The target is ArsD, the trans-acting repressor of the arsenical resistance operon, from Marinococcus luteus: MTKVRIYDPAMCCDTGVCGPGTDPELVRIAAAVERLQQQGYDIERYNLSNQPEQFAAAKDVTERITTDGIEALPIVLKDGAIVLTAGYPDVEQLADWFDAKAEELQPERNVPTVELSFNTRYSK

The starting binder is a nanobody, numbered sequentially along its chain: QVQLVQSGGGLVQAGGSLRLSCAASVRDFSNLLLGWYRQAPGKQRELVADIYGGSPPNYADSGKGRFTISRDNAKNTVYLQMNRLKPEDTAVYYCHAIDFSRGFDTAWGQGTQVTVSS

Predicted structure:
């Protein structure tokens, strides 16, 4: 079974999606990982601030950061091998790795405009 | 930034023992990934052992069963106990730290020569 582990840099929260103006790539990867997990696929993210023990256990990750610096993060392992550094897999890569449908891994797009009038909520 | 000061090392006959020490100047010693590396002449630096938190220590095959990494949180010090030393253990030994409490901050000790004569 395919196993994917994403080693994130230190971020304000587990996904890096902390409010308005969040990097669209972080929103996309957070949604994709959540949907893969909900479907039972073996994918996890580790935040350096919250799960340092997972970094300590991942010797290829710690060696890469020691050699290339913190700019090597995020680091993505697929089945124990580094497949990406300094970036996240796109939706097509994730779909391919797990034999999943790319359209099901993208952020929800069917939220009504009325919910977008949540100007009282945008200040997050 | 973490600063690391090593002590120990020296010349020892094969079969002997040495203990290396590495003191860290840091606010949160418990959140360091602490390791020992070595570099023999003409070879690349290689991991010997490391330790983090309550997790079991990790050892490279070359010293497994003969080397023990440990730490003393009260003294901010990590140790490498080396027993049954062999001439092939001859190298410069380096202490290494990764400080997870400040994102990711790395440091190396100054190195100490270990020489094992037959």
């Amino acid at each position: 079974m395919t196993k994917v582990r994403i080693y994130d840099p230190a971020m304000c929260c587990d996904t890096g999606v902390c409010g308005p103006g969040t990097d669209p790539e972080l929103v996309r990867i957070a949604a994709a990982v959540e949907r893969l997990q909900q479907q039972g696929y073996d994918i996890e993210r580790y935040n350096l601030s919250n799960q340092p023990e997972q970094f300590a256990a991942a010797k290829d990750v710690t060696e890469r950061i020691t050699t290339d610096g913190i700019e090597a993060l995020p680091i993505v392992l697929k089945d124990g091998a580094i497949v990406l550094t300094a970036g996240y897999p796109d939706v097509e890569q994730l779909a391919d790795w797990f034999d999943a449908k790319a359209e099901e891994l993208q952020p929800e797009r069917n939220v009504p405009t009325v919910e977008l009038s949540f100007n009282t909520r945008y200040s997050k | 930034q973490v600063q690391l000061v090593q002590s120990g090392g020296g010349l020892v006959q094969a079969g002997g023992s040495l203990r290396l020490s590495c003191a860290a100047s840091v606010r949160d010693f418990s959140n360091l990934l602490l390791g020992w590396y070595r570099q023999a002449p003409g070879k690349q630096r290689e991991l010997v052992a490391d330790i983090y938190g309550g997790s079991p220590p990790n050892y490279a095959d070359s010293g497994k069963g003969r080397f023990t990494i440990s730490r003393d949180n009260a003294k901010n010090t990590v140790y490498l106990q080396m027993n049954r030393l062999k001439p092939e253990d001859t190298a410069v030994y380096y202490c290494h730290a990764i400080d997870f409490s400040r994102g990711f901050d790395t440091a190396w000790g100054q190195g100490t020569q270990v020489t094992v004569s037959s």

The site on ArsD is mostly helical, comprising P52, E53, F55, A56, K59, T62, E63, I65, T66 and I70, with A10 and L48 in loops. Every structure and effect here is computed, and none has been confirmed by experiment. All replacements are in the nanobody, and each mutant is compared with the parent, the best design so far.

## Y52S

The binder's Y52, in CDR2, rests against target P52, E53 and A56. Can a small serine stand in for it? The mutant is predicted to bind much more weakly, and its position on ArsD becomes uncertain. Serine probably cannot cover the surface that the ring spans.

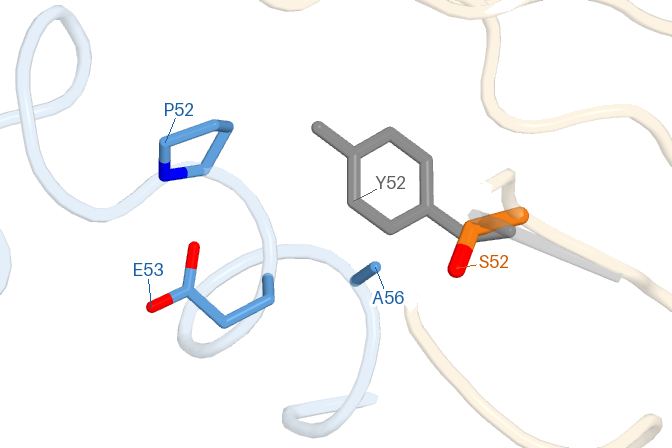
Y52S overlaid on the parent's pose near target P52, E53 and A56, with the old side chain gray, the new one orange and target residues blue. Throughout, dashed lines are the polar contacts of just the one model drawn; the text goes by what most predictions agree on, which may be fewer bonds.

## D50Y

D50, also in CDR2, forms a salt bridge with target K59. What happens with tyrosine there? Predicted binding is far weaker, with no reliable placement. Losing the negative charge and adding bulk may both contribute.

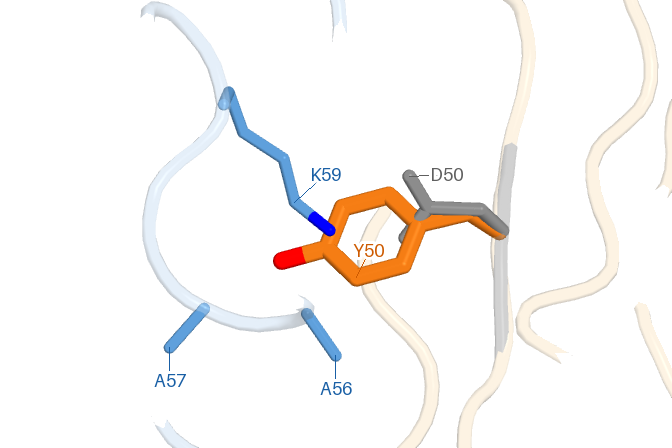
D50Y overlaid on the parent's pose, with target A56, A57 and K59.

## L33F

In CDR1, L33 touches target A56 and T62. How does a larger hydrophobic residue fare? The mutant is predicted to bind more weakly and has no dependable pose. A rigid ring may fit poorly in the space leucine fills.

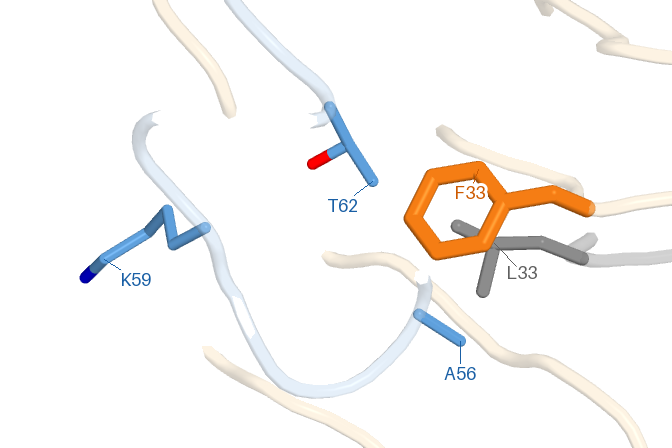
L33F beside target A56, K59 and T62.

## Y52F

Phenylalanine keeps the ring that meets target P52, E53 and A56 but drops the hydroxyl. Does that matter? Weaker binding is predicted, though the loss is smaller than with serine, and the pose is uncertain. Both ring and hydroxyl seem to count, although the parent's contacts reveal no hydrogen bond to explain the hydroxyl's role.

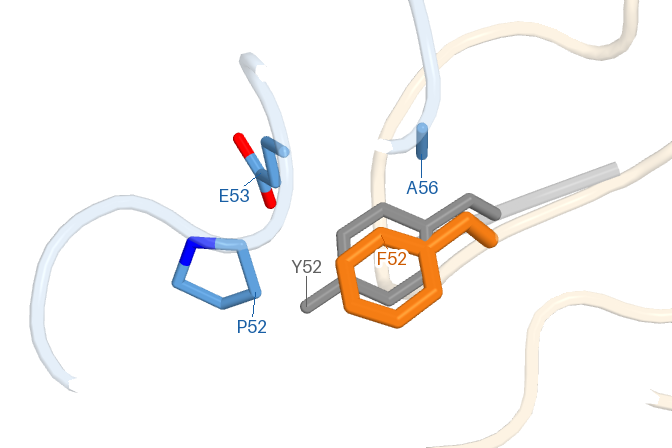
Y52F beside target P52, E53 and A56.

## N58Y

N58 in CDR2 lies against target K59. What does tyrosine do in its place? This mutant is predicted to bind more tightly and becomes the parent. Y58 keeps the K59 contact, and the binder's F104 now also reaches target F55. The ring plausibly offers lysine's long hydrocarbon stem a broader surface.

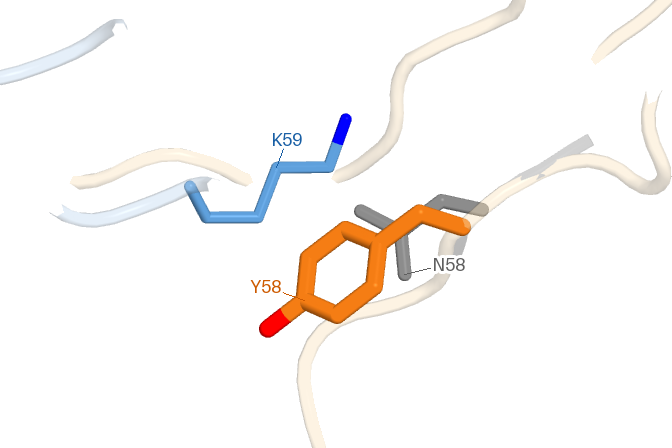
N58Y beside target K59.

## D50E

D50 both presses against target K59 and pairs with its charge. Is glutamate, one carbon longer, equivalent? The mutant is expected to bind much more weakly, and no trustworthy pose emerges. Since the charge is preserved, aspartate's shorter reach appears to matter.

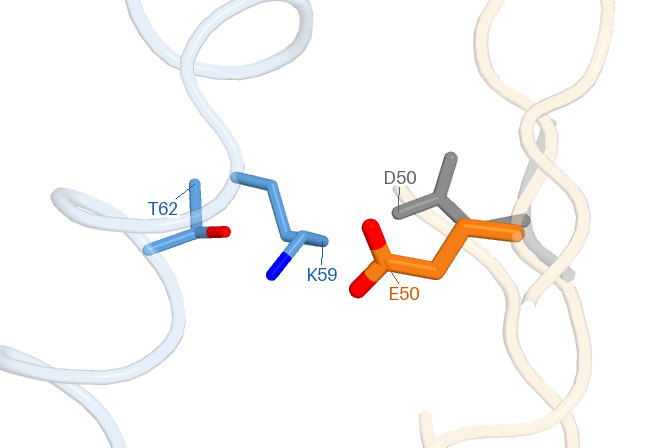
D50E beside target K59 and T62.

## D50L

Could leucine, branched like aspartate but uncharged, take over the contact with target K59? Modelled binding drops sharply, and the placement is unreliable. A similar shape seems insufficient without the salt bridge.

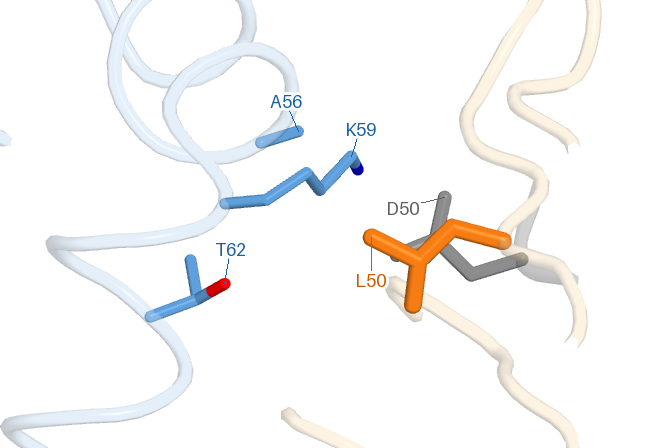
D50L overlaid on the parent's pose, with target A56, K59 and T62.

## D50W

Rings can lie along a lysine, so how does tryptophan compare with D50's salt bridge to target K59? Far weaker binding is predicted, with no settled pose. Taken together, the replacements here suggest a need for both a short side chain and a negative charge.

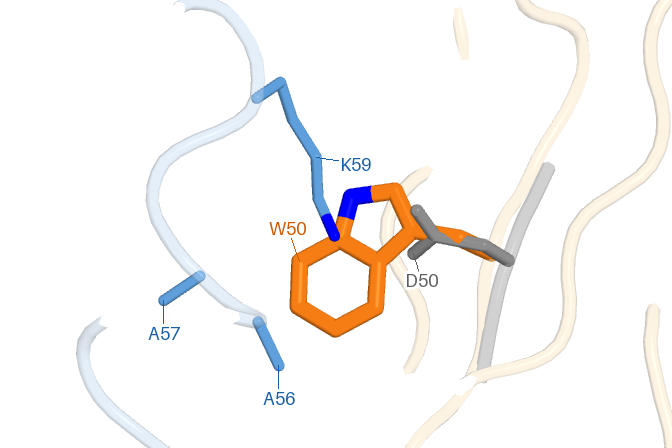
D50W overlaid on the parent's pose, with target A56, A57 and K59.

## F100N

F100 in CDR3 sits among target L48, P52, F55 and A56. What if it becomes asparagine? The mutant is predicted to bind much more weakly and cannot be placed with confidence. A small polar amide is probably a poor match for this hydrophobic patch.

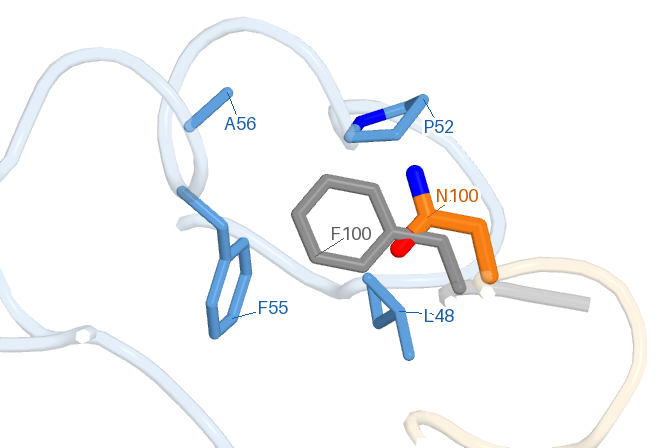
F100N overlaid on the parent's pose, with target L48, P52, F55 and A56.

## I98M

I98 in CDR3 touches target T62. Does an unbranched methionine change anything? Much tighter binding is predicted, and the mutant is the new parent. M98 retains T62 and also reaches target I65, likely because its longer, flexible chain can extend to that hydrophobic neighbor.

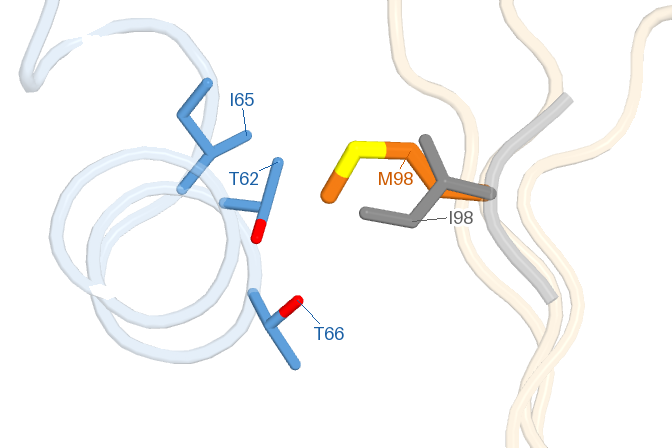
I98M beside target T62, I65 and T66.

## R102M

R102 in CDR3 makes no lasting contact with ArsD. What follows from swapping it for methionine? The mutant is predicted to bind more weakly. M102 makes no lasting contact either, so the contacts leave this result unexplained.

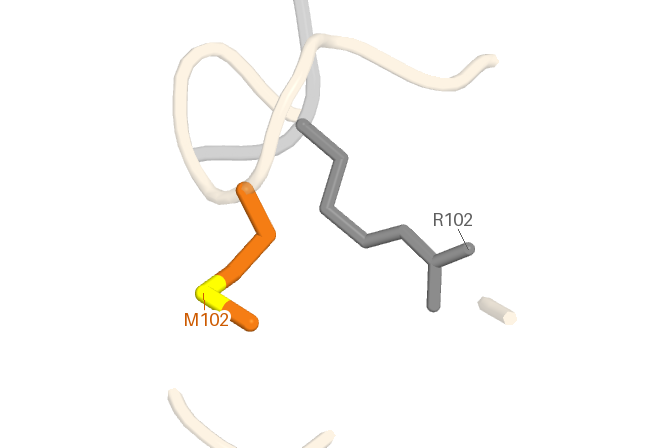
R102M, with no target residue close enough to draw.

## L33M+Y52T+S55E

L33 meets target A56 and T62, Y52 meets target P52, E53 and A56, and the binder's S55 grazes target E53. How do these replacements fare together? Predicted binding is far weaker, and the pose is in doubt. Losing the Y52 ring fits the serine result, and the new glutamate might repel target E53, but their effects cannot be separated.

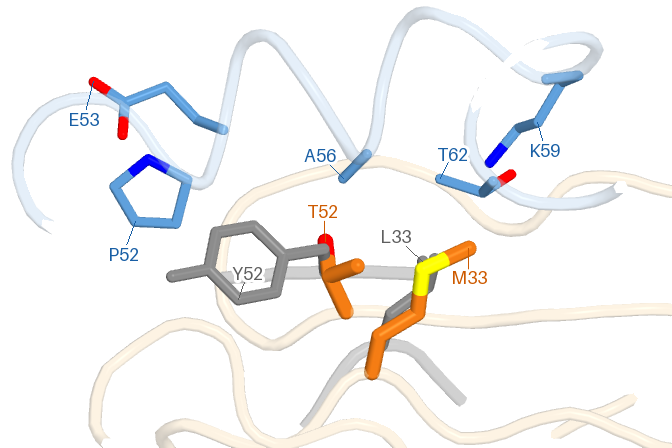
L33M and Y52T beside target P52, E53, A56, K59 and T62.

## N31A+G53R+F104G

The binder's N31 (CDR1) and G53 (CDR2) have no persistent target contacts, while F104 (CDR3) touches target L48, F55, I65, I70 and L73. What is the net effect of replacing them? The mutant is predicted to bind more tightly and takes over as parent. A31 and R53 gain no persistent contacts, and G104 only skims target L48, I65 and I70. The contacts do not explain the gain. Glycine might let CDR3 settle differently, but no single replacement can be credited.

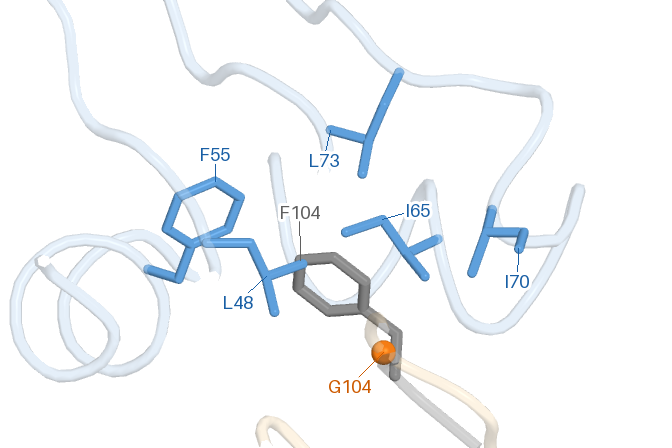
F104G beside target L48, F55, I65, I70 and L73.

## Y58W+M98V+G104W

Y58 lies on target K59, M98 on T62 and I65, and G104 lightly brushes L48, I65 and I70. What do two tryptophans and a valine bring? Much weaker binding is predicted. W58 keeps K59, and W104 touches target L48, F55, T62, I65 and I70, but V98 loses its steady contacts. The binder's L33 also leaves target T62, its L47 leaves target E63, and its H96 loses a hydrogen bond to target T66. Added bulk may displace the binder, though shortening residue 98 could matter too.

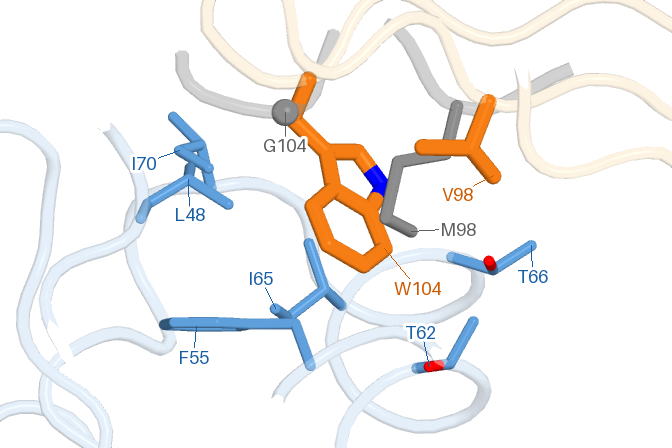
G104W and M98V beside target L48, F55, T62, I65, T66 and I70.

## L33G+Y52F+G104Q

Here the replacements affect L33's contact with target A56 and T62, Y52's with P52, E53 and A56, and G104's faint one with L48, I65 and I70. Where does that leave the binder? It is expected to bind far more weakly, without a credible pose. Y52F was unfavorable alone, and removing leucine may leave a gap, but each replacement's share is unknown.

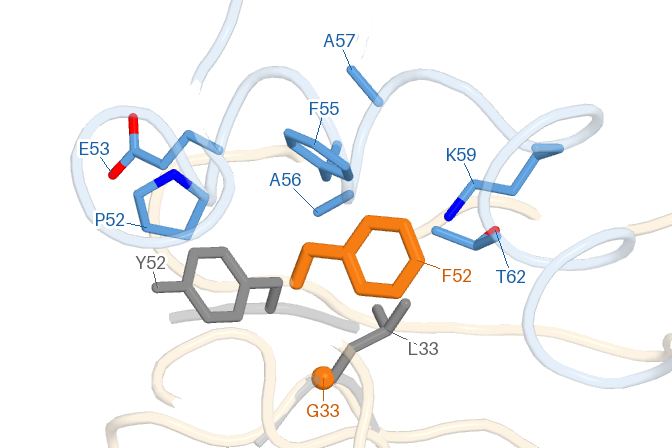
Y52F and L33G overlaid on the parent's pose, with target P52, E53, F55, A56, A57, K59 and T62.

## S55G+M98I+S101A

The binder's S55 grazes target E53, M98 touches target T62 and I65, and S101 has no steady partner. Does this combination shift the balance? Predicted binding is about the same, so the parent stays. I98 keeps T62 but loses I65, while G55 and A101 make no steady contacts. The other replacements may offset the loss of methionine, or it may matter less in this parent.

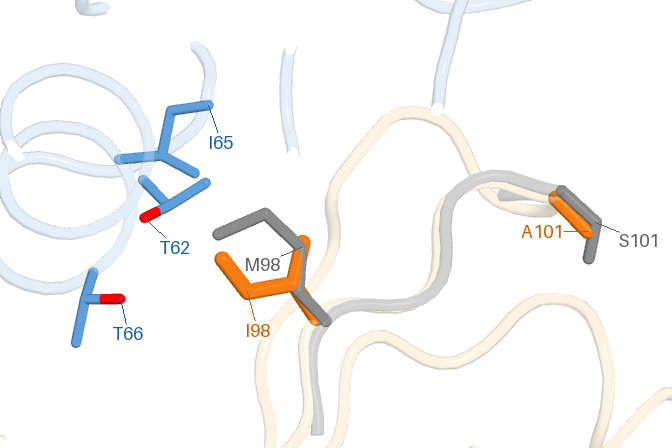
M98I and S101A with target T62, I65 and T66.

## G103I

G103 in CDR3 skims target A10, L48 and I70. How does isoleucine suit these hydrophobic neighbors? The mutant is predicted to bind much more weakly. I103 rests on target I70, but the binder's L47 loses target E63. The branched side chain may restrict the loop or nudge the binder aside.

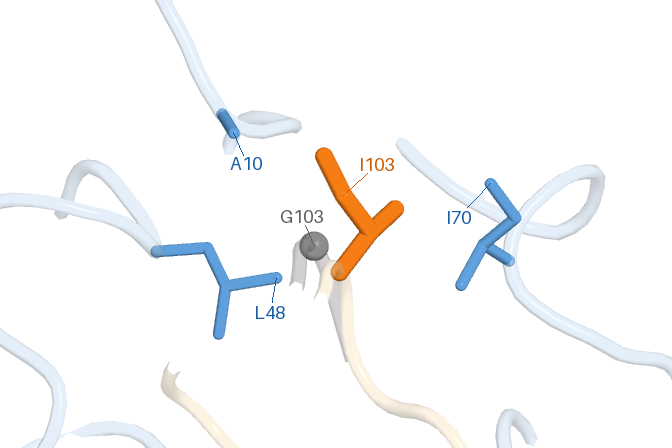
G103I beside target A10, L48 and I70.

## The resulting design

The best design carries N31A+G53R+N58Y+I98M+F104G. It has a confidently modelled interface and is predicted to bind much more tightly than the starting nanobody.

Its sequence is: QVQLVQSGGGLVQAGGSLRLSCAASVRDFSALLLGWYRQAPGKQRELVADIYRGSPPYYADSGKGRFTISRDNAKNTVYLQMNRLKPEDTAVYYCHAMDFSRGGDTAWGQGTQVTVSS

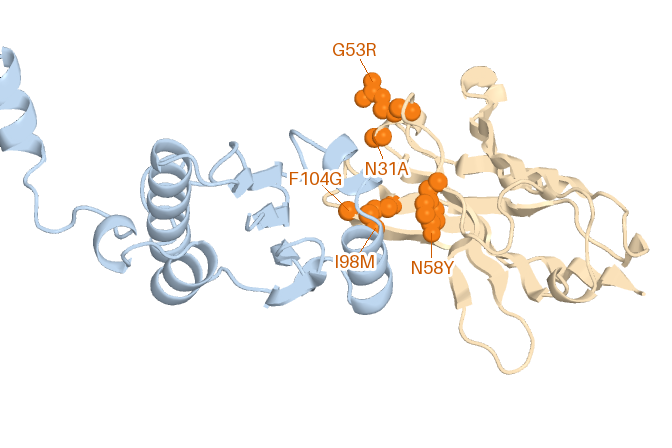
The final complex, with the target pale blue, the binder pale orange and side chains that differ from the start as orange spheres.

## What ArsD asks of a binder

The predictions favor a short acidic residue, D50, paired with target K59, and a tyrosine at binder position 58 alongside that lysine. They favor aromatic cover nearby: F100 on target L48, P52, F55 and A56, and Y52, hydroxyl included, on target P52, E53 and A56. Leucine suits binder position 33, against target A56 and T62. Methionine at 98 reaches target T62 and I65, although isoleucine does about as well in one combination.

The binder's H96 hydrogen-bonds to target T66, and framework residues W108 and L47 touch target T66 and E63 respectively, though none of these positions was varied.

The predictions argue against replacing D50, shrinking Y52 or F100, putting a ring at 33, or trading R102 for methionine. They also favor glycine at binder positions 103 and 104, although the evidence for 104 comes only from combined replacements. At this end of CDR3, filling space against the target can come at the cost of contacts elsewhere.